Student: An arginine stands out on one loop of this site on the murein hydrolase activator NlpD, next to a leucine and nearby tyrosines. The binder is a nanobody, numbered sequentially rather than by an antibody scheme.

Target: MKPASGSQVGWRWPARGPLISTFRPKDPLRKGVDIAGQKGDSVLAAANGTVIYAGSALRGYGKLLIVKHNEEYLSAYAHNHKLLVKEGSEVKAGQRIAELGSSGTDRNKLHFEIRRNGQPVDPLAYLPRNP

Starting nanobody: QVQLVESGGGLVQAGGSLKVSCAASGRSLRYYVMAWFRQAPGKEREFVSGIDFTGSTKYADSVKGRFTISRDNTKNTVSLQMDSLKPEDTAVYYCAADDGGLWDGTSPSYFDYWGQGTQVTVSS

Here is the predicted structure of the unmutated complex.
Amino acid sequence: MKPASGSQVGWRWPARGPLISTFRPKDPLRKGVDIAGQKGDSVLAAANGTVIYAGSALRGYGKLLIVKHNEEYLSAYAHNHKLLVKEGSEVKAGQRIAELGSSGTDRNKLHFEIRRNGQPVDPLAYLPRNP
Amino acid sequence: QVQLVESGGGLVQAGGSLKVSCAASGRSLRYYVMAWFRQAPGKEREFVSGIDFTGSTKYADSVKGRFTISRDNTKNTVSLQMDSLKPEDTAVYYCAADDGGLWDGTSPSYFDYWGQGTQVTVSS
Repeated sequence: MKPASGSQVGWRWPARGPLISTFRPKDPLRKGVDIAGQKGDSVLAAANGTVIYAGSALRGYGKLLIVKHNEEYLSAYAHNHKLLVKEGSEVKAGQRIAELGSSGTDRNKLHFEIRRNGQPVDPLAYLPRNP
Repeated sequence: QVQLVESGGGLVQAGGSLKVSCAASGRSLRYYVMAWFRQAPGKEREFVSGIDFTGSTKYADSVKGRFTISRDNTKNTVSLQMDSLKPEDTAVYYCAADDGGLWDGTSPSYFDYWGQGTQVTVSS
């Protein structure tokens, strides 16, 4: 018996920049938010956790990190130019974990997802109101 | 190309247990969403349970607490342990795979690869 604790995960923005796409639960391309940027911009861990995936094996994500925060929540960081951490790494909120890029997509951006029990949820419900 | 083959179906009395398994060939299932669907005569194929590549599981409400999905990447298999079976669980059970790796949804349309099915019959 383990209560959900998403509000106990200290979320912060994973990148600076304008939002250019937002969450829509029925759109397969809108499972998170897209934040515009330039190649090489910092991509930061949105919360403390462990990197459970670092690679490019998932179609449509390009160079991808997945960080597990607890038994309920994970976050994904897609389209990176370069990954700076490996599977198994412990990361802290605000730690630089990747360089923003355009891998697997048509422009420089961060695609960022929060998933609760595997299901994508709206990151704007979790991230601080102002970056 | 992934080829999926189900096994383990059969006849069981209500209240009993059965385990169905899905073996994959052609490619590793490590980065797939794997799911079980079922179809009773005259009904649409419905989601039963699934597991994404991170280990996150989903269950249809009608089977929660009775069914358990598991995956063994070294054997390239996914299994569904079905306990406390009821006559309404009678169906052909299909293994399905989505190479996107993370959950998109539970509609059959999200899954590109399908097995031929295994019959599960629960007698009253």

Tutor: That is the target's Arg59, beside Leu58. All structures and outcomes here are computed, not measured. Each candidate is compared with the reference, the best design so far.

Student: How would you rate glycine 101 to phenylalanine in the binder's CDR3?

Tutor: Very harmful, the prediction says. Gly101 only grazes the target's Leu58, and with phenylalanine no reliable complex emerges. There may be no room for a ring.

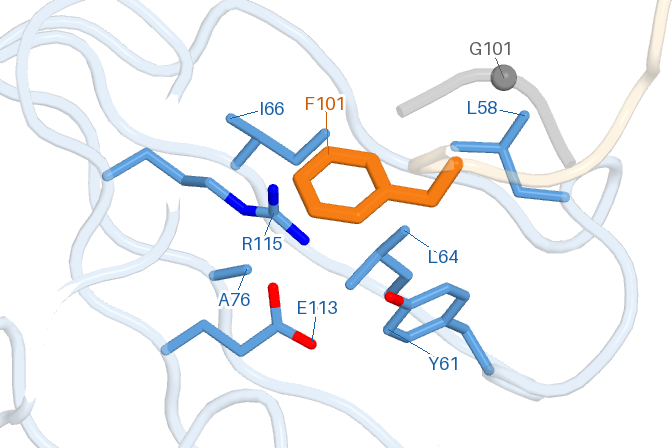
Glycine 101 to phenylalanine near the target's Leu58 and Tyr61, with the old side chain gray, the new one orange and target residues blue. Here and below, any dashes link polar atoms that lie close in one sampled model; some don't hold up in repeat predictions, and the text doesn't count them.

Student: Assume leucine 102 to phenylalanine is introduced. Is binding predicted to drop?

Tutor: Yes, sharply. The binder's Leu102 nestles against the target's Leu58, Tyr61, Ile66 and Arg115, whereas the variant cannot be placed with confidence. Both side chains are hydrophobic, so shape probably matters here.

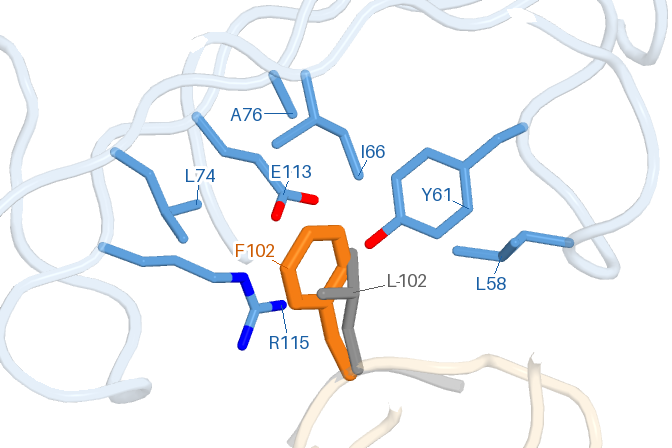
Leucine 102 to phenylalanine among the target's Leu58, Tyr61, Ile66 and Arg115.

Student: How does arginine 30 to proline, in CDR1, fare against the reference?

Tutor: Far worse in the model, with no dependable binding position. Arg30 merely brushes the target's Glu87, which hardly explains the loss. Proline may distort the loop.

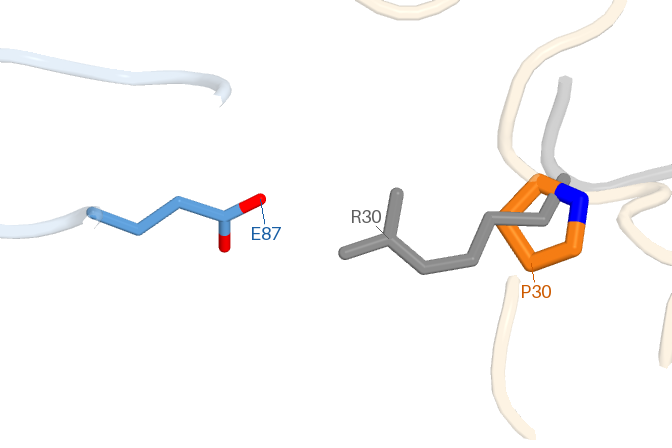
Arginine 30 to proline near the target's Glu87.

Student: What consequence does aspartate 99 to glutamate have?

Tutor: Essentially none for predicted binding, so the reference stays. Either acid in this CDR3 position forms a salt bridge with the target's Arg59. Glutamate also rests against that arginine, and the binder's Ser56 gains a hydrogen bond to the target's Asn117 backbone, without net benefit.

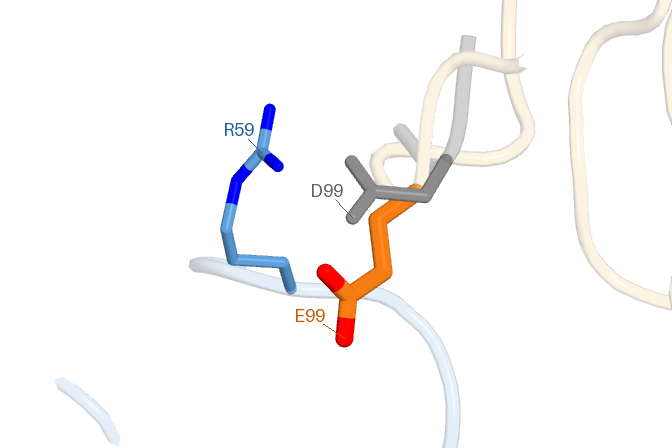
Aspartate 99 to glutamate beside the target's Arg59.

Student: Do tyrosine 31 to phenylalanine and glycine 100 to proline together favour binding or disfavour it?

Tutor: They strongly disfavour it, by prediction. The binder's Tyr31 lies against the target's Tyr53, Ala57 and Leu58, while Gly100 skims Leu58. The variant's placement is uncertain, and either the missing hydroxyl or a stiffened CDR3 could be responsible.

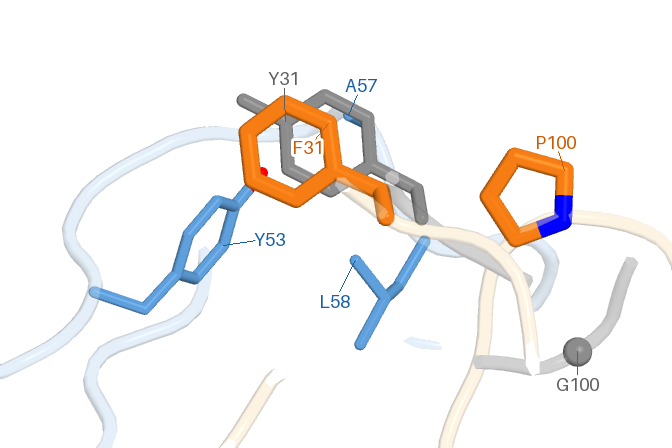
Tyrosine 31 to phenylalanine and glycine 100 to proline near the target's Tyr53, Ala57 and Leu58.

Student: How would you rate threonine 57 to isoleucine with leucine 102 to arginine?

Tutor: Most likely very harmful, as no credible complex is predicted. Thr57, in CDR2, has no lasting target contact. Arg102 would bring positive charge into a largely hydrophobic patch beside the target's Arg115. That is a plausible cause, though the pair leaves it unproven.

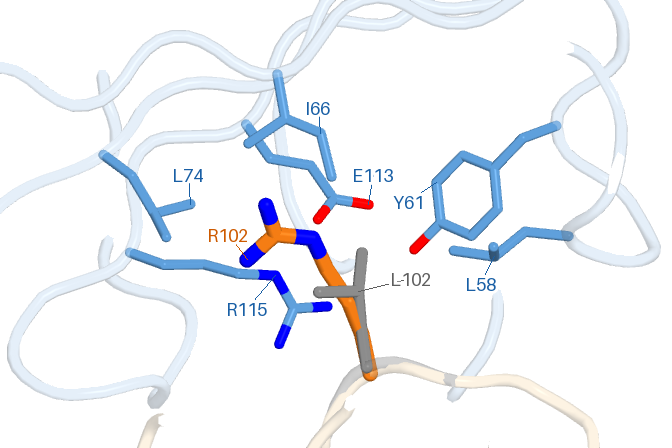
Leucine 102 to arginine, laid onto the reference's pose, near the target's Leu58, Tyr61, Ile66 and Arg115.

Student: Assume lysine 58 to phenylalanine and serine 107 to aspartate. Is binding predicted to drop?

Tutor: No, it is predicted to rise, and this candidate becomes the reference. In CDR2, Lys58 leans on the target's Gln119, while Phe58 covers Gly118 too, perhaps because a flat ring suits exposed backbone. Position 107, in CDR3, makes no steady contact either way.

Elsewhere, the binder's Asp99 gains a backbone-to-backbone hydrogen bond with the target's Arg59, its Tyr110 meets Pro28, and its Trp103 leaves Gly118. Neither substitution can take the credit alone.

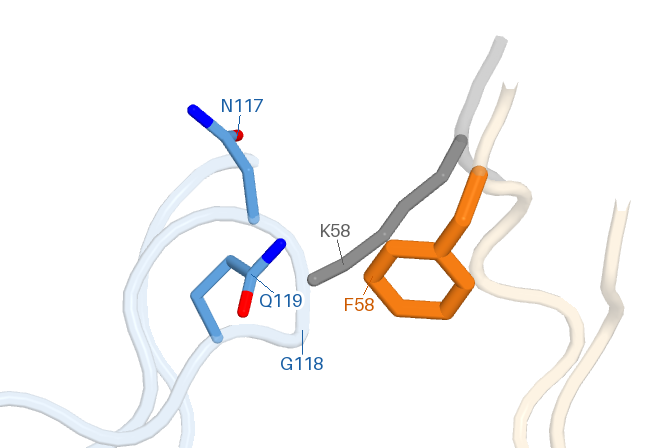
Lysine 58 to phenylalanine beside the target's Asn117, Gly118 and Gln119.

Student: How does phenylalanine 53 to alanine fare?

Tutor: It is predicted to fare worse. This CDR2 ring presses on the target's Tyr53, Leu58 and Ile66, and alanine keeps none of those contacts. A methyl group seems too short to cover that hydrophobic surface.

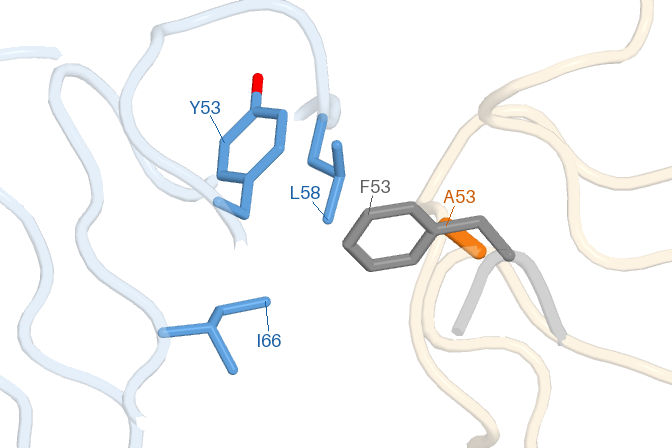
Phenylalanine 53 to alanine facing the target's Tyr53, Leu58 and Ile66.

Student: What does tyrosine 110 to phenylalanine do to binding?

Tutor: Computed binding is about unchanged, so Tyr110 stays in CDR3. Both rings sit against the target's Pro28, suggesting that the hydroxyl adds little.

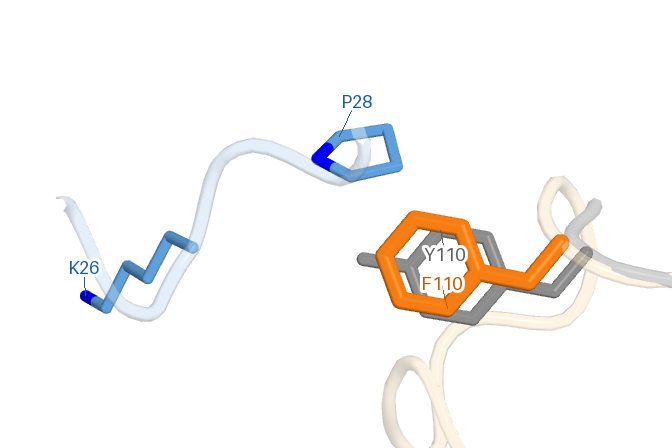
Tyrosine 110 to phenylalanine near the target's Lys26 and Pro28.

Student: Does serine 56 to glycine with phenylalanine 58 to serine favour binding or disfavour it?

Tutor: The model disfavours it heavily and finds no convincing arrangement. The binder's Ser56 lightly touches the target's Asn117 and Gly118, and Phe58 covers Gly118 and Gln119. Shrinking both may strip away that packing and loosen CDR2, but their effects cannot be separated.

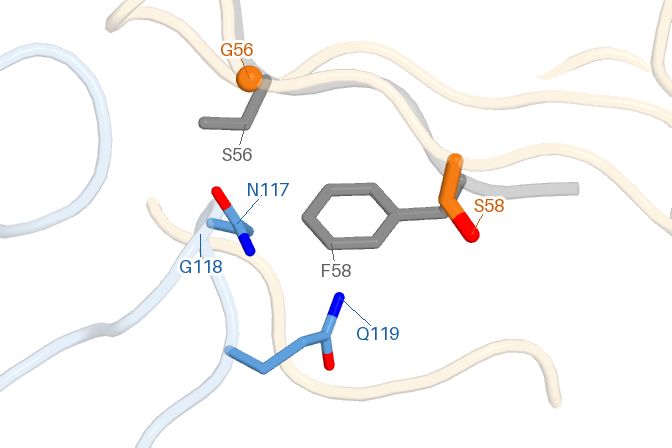
Serine 56 to glycine and phenylalanine 58 to serine near the target's Asn117, Gly118 and Gln119.

Student: How would you rate aspartate 104 to serine?

Tutor: Beneficial, by prediction, and it becomes the reference. This CDR3 residue keeps its backbone hydrogen bond to the target's Lys31 but loses its packing against that lysine. The contacts do not explain the gain, although the aspartate has no salt bridge to give up.

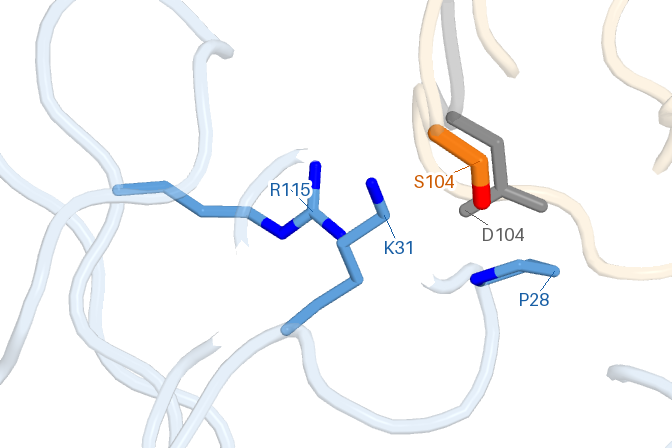
Aspartate 104 to serine near the target's Pro28, Lys31 and Arg115.

Student: Assume tyrosine 31 to histidine and phenylalanine 53 to glutamine. Is binding predicted to drop?

Tutor: Yes, steeply, with no trustworthy complex. Between them, the original rings cover the target's Tyr53, Ala57, Leu58 and Ile66. More polar side chains presumably suit that surface poorly, though the share of each is unknown.

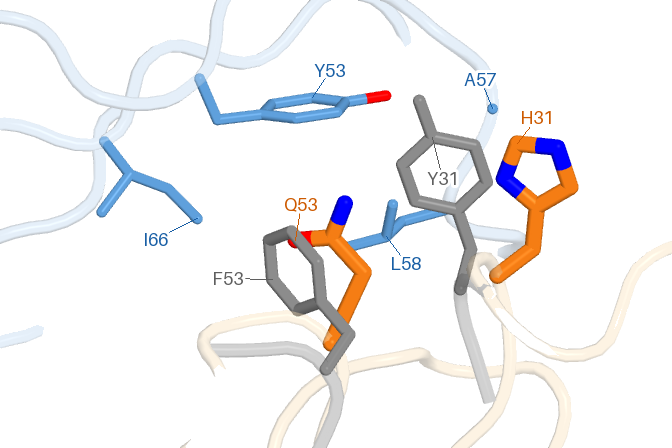
Tyrosine 31 to histidine and phenylalanine 53 to glutamine near the target's Tyr53, Ala57, Leu58 and Ile66.

Student: How does glycine 100 to tyrosine fare against the reference?

Tutor: Worse, in the prediction. The binder's Gly100 sits just within reach of the target's Leu58, Arg59 and Tyr61, whereas tyrosine packs against Arg59. That added packing does not pay, possibly because the loop needs glycine's backbone freedom.

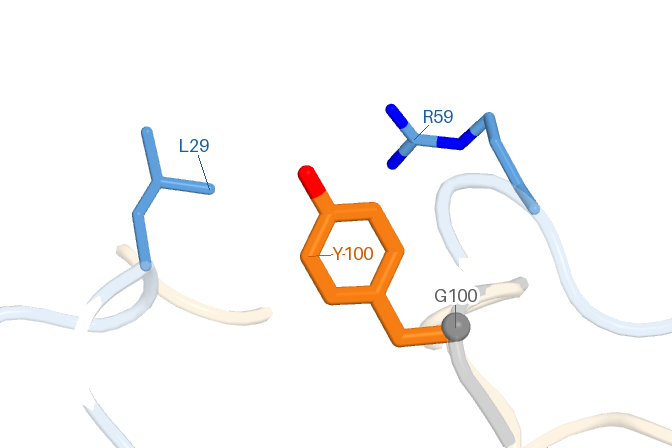
Glycine 100 to tyrosine near the target's Leu29 and Arg59.

Student: What consequence does serine 104 to leucine have?

Tutor: Predicted binding becomes stronger, making this the reference. The backbone hydrogen bond to the target's Lys31 remains, and leucine adds packing against that residue. Aspartate also packs there yet does worse than serine, so the preference may be for an uncharged side chain, ideally a hydrophobic one against the lysine's hydrocarbon stem.

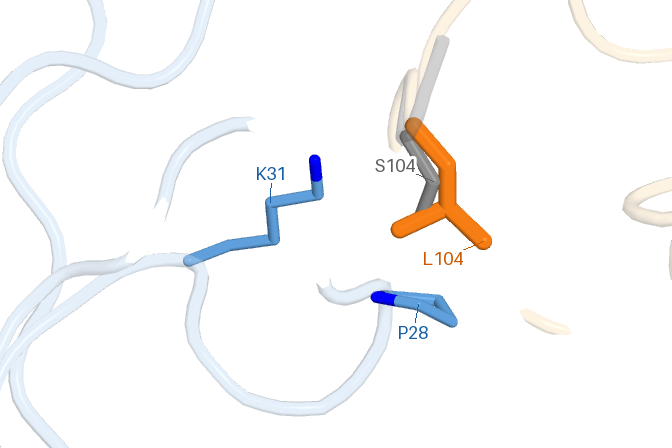
Serine 104 to leucine beside the target's Pro28 and Lys31.

Student: Do phenylalanine 58 to leucine and glycine 101 to lysine favour binding or disfavour it?

Tutor: They are predicted to disfavour it greatly, leaving the binder without a reliable placement. The pair removes the ring over the target's Gly118 and Gln119 and puts a long, charged chain near its Leu58. Crowding at the binder's position 101 would fit the earlier phenylalanine result, but either substitution could contribute.

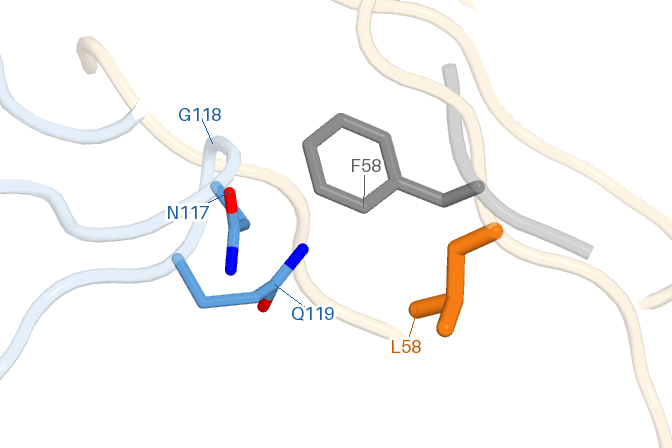
Phenylalanine 58 to leucine near the target's Asn117, Gly118 and Gln119.

Student: Which design is best overall?

Tutor: The one carrying Phe58, Leu104 and Asp107. It is predicted to bind far better than the start, with a confidently modelled interface.

Final nanobody: QVQLVESGGGLVQAGGSLKVSCAASGRSLRYYVMAWFRQAPGKEREFVSGIDFTGSTFYADSVKGRFTISRDNTKNTVSLQMDSLKPEDTAVYYCAADDGGLWLGTDPSYFDYWGQGTQVTVSS

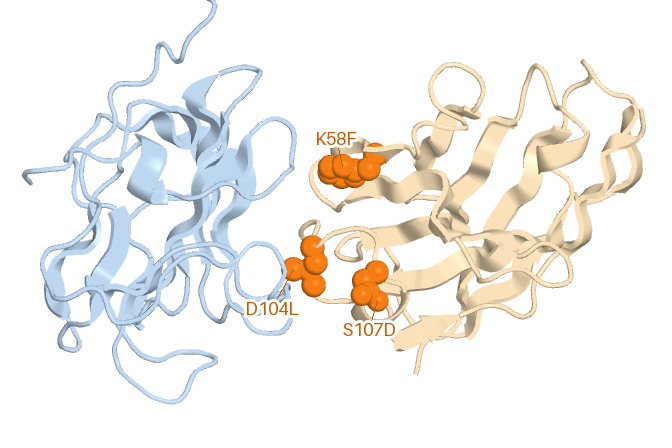
The whole final complex, with the target pale blue, the binder pale orange and side chains that differ from the start as orange spheres.

Student: What does this target want from a binder?

Tutor: The predictions favour hydrophobic cover around the target's Leu58, supplied by the binder's Tyr31, Phe53 and Leu102, with Thr54 touching the target's Leu74 nearby. They favour acids facing the target's Arg59: the binder's Asp98 and Asp99 both form salt bridges, and glutamate serves about equally at 99.

In CDR3, the backbones of Trp103 and Leu104 hydrogen-bond to the target's Arg115 and Lys31 respectively, and leucine is the best side chain tried at 104. Either tyrosine or phenylalanine at 110 suits the target's Pro28. The binder's Phe58 fits over the target's Gly118 and Gln119, though its gain comes only together with Asp107.

The predictions argue against bulk at the binder's Gly100 and Gly101, a ring at 102, alanine at 53 and proline at 30. With less certainty, since these changes come in pairs, they also discourage charged or polar replacements over the hydrophobic patch.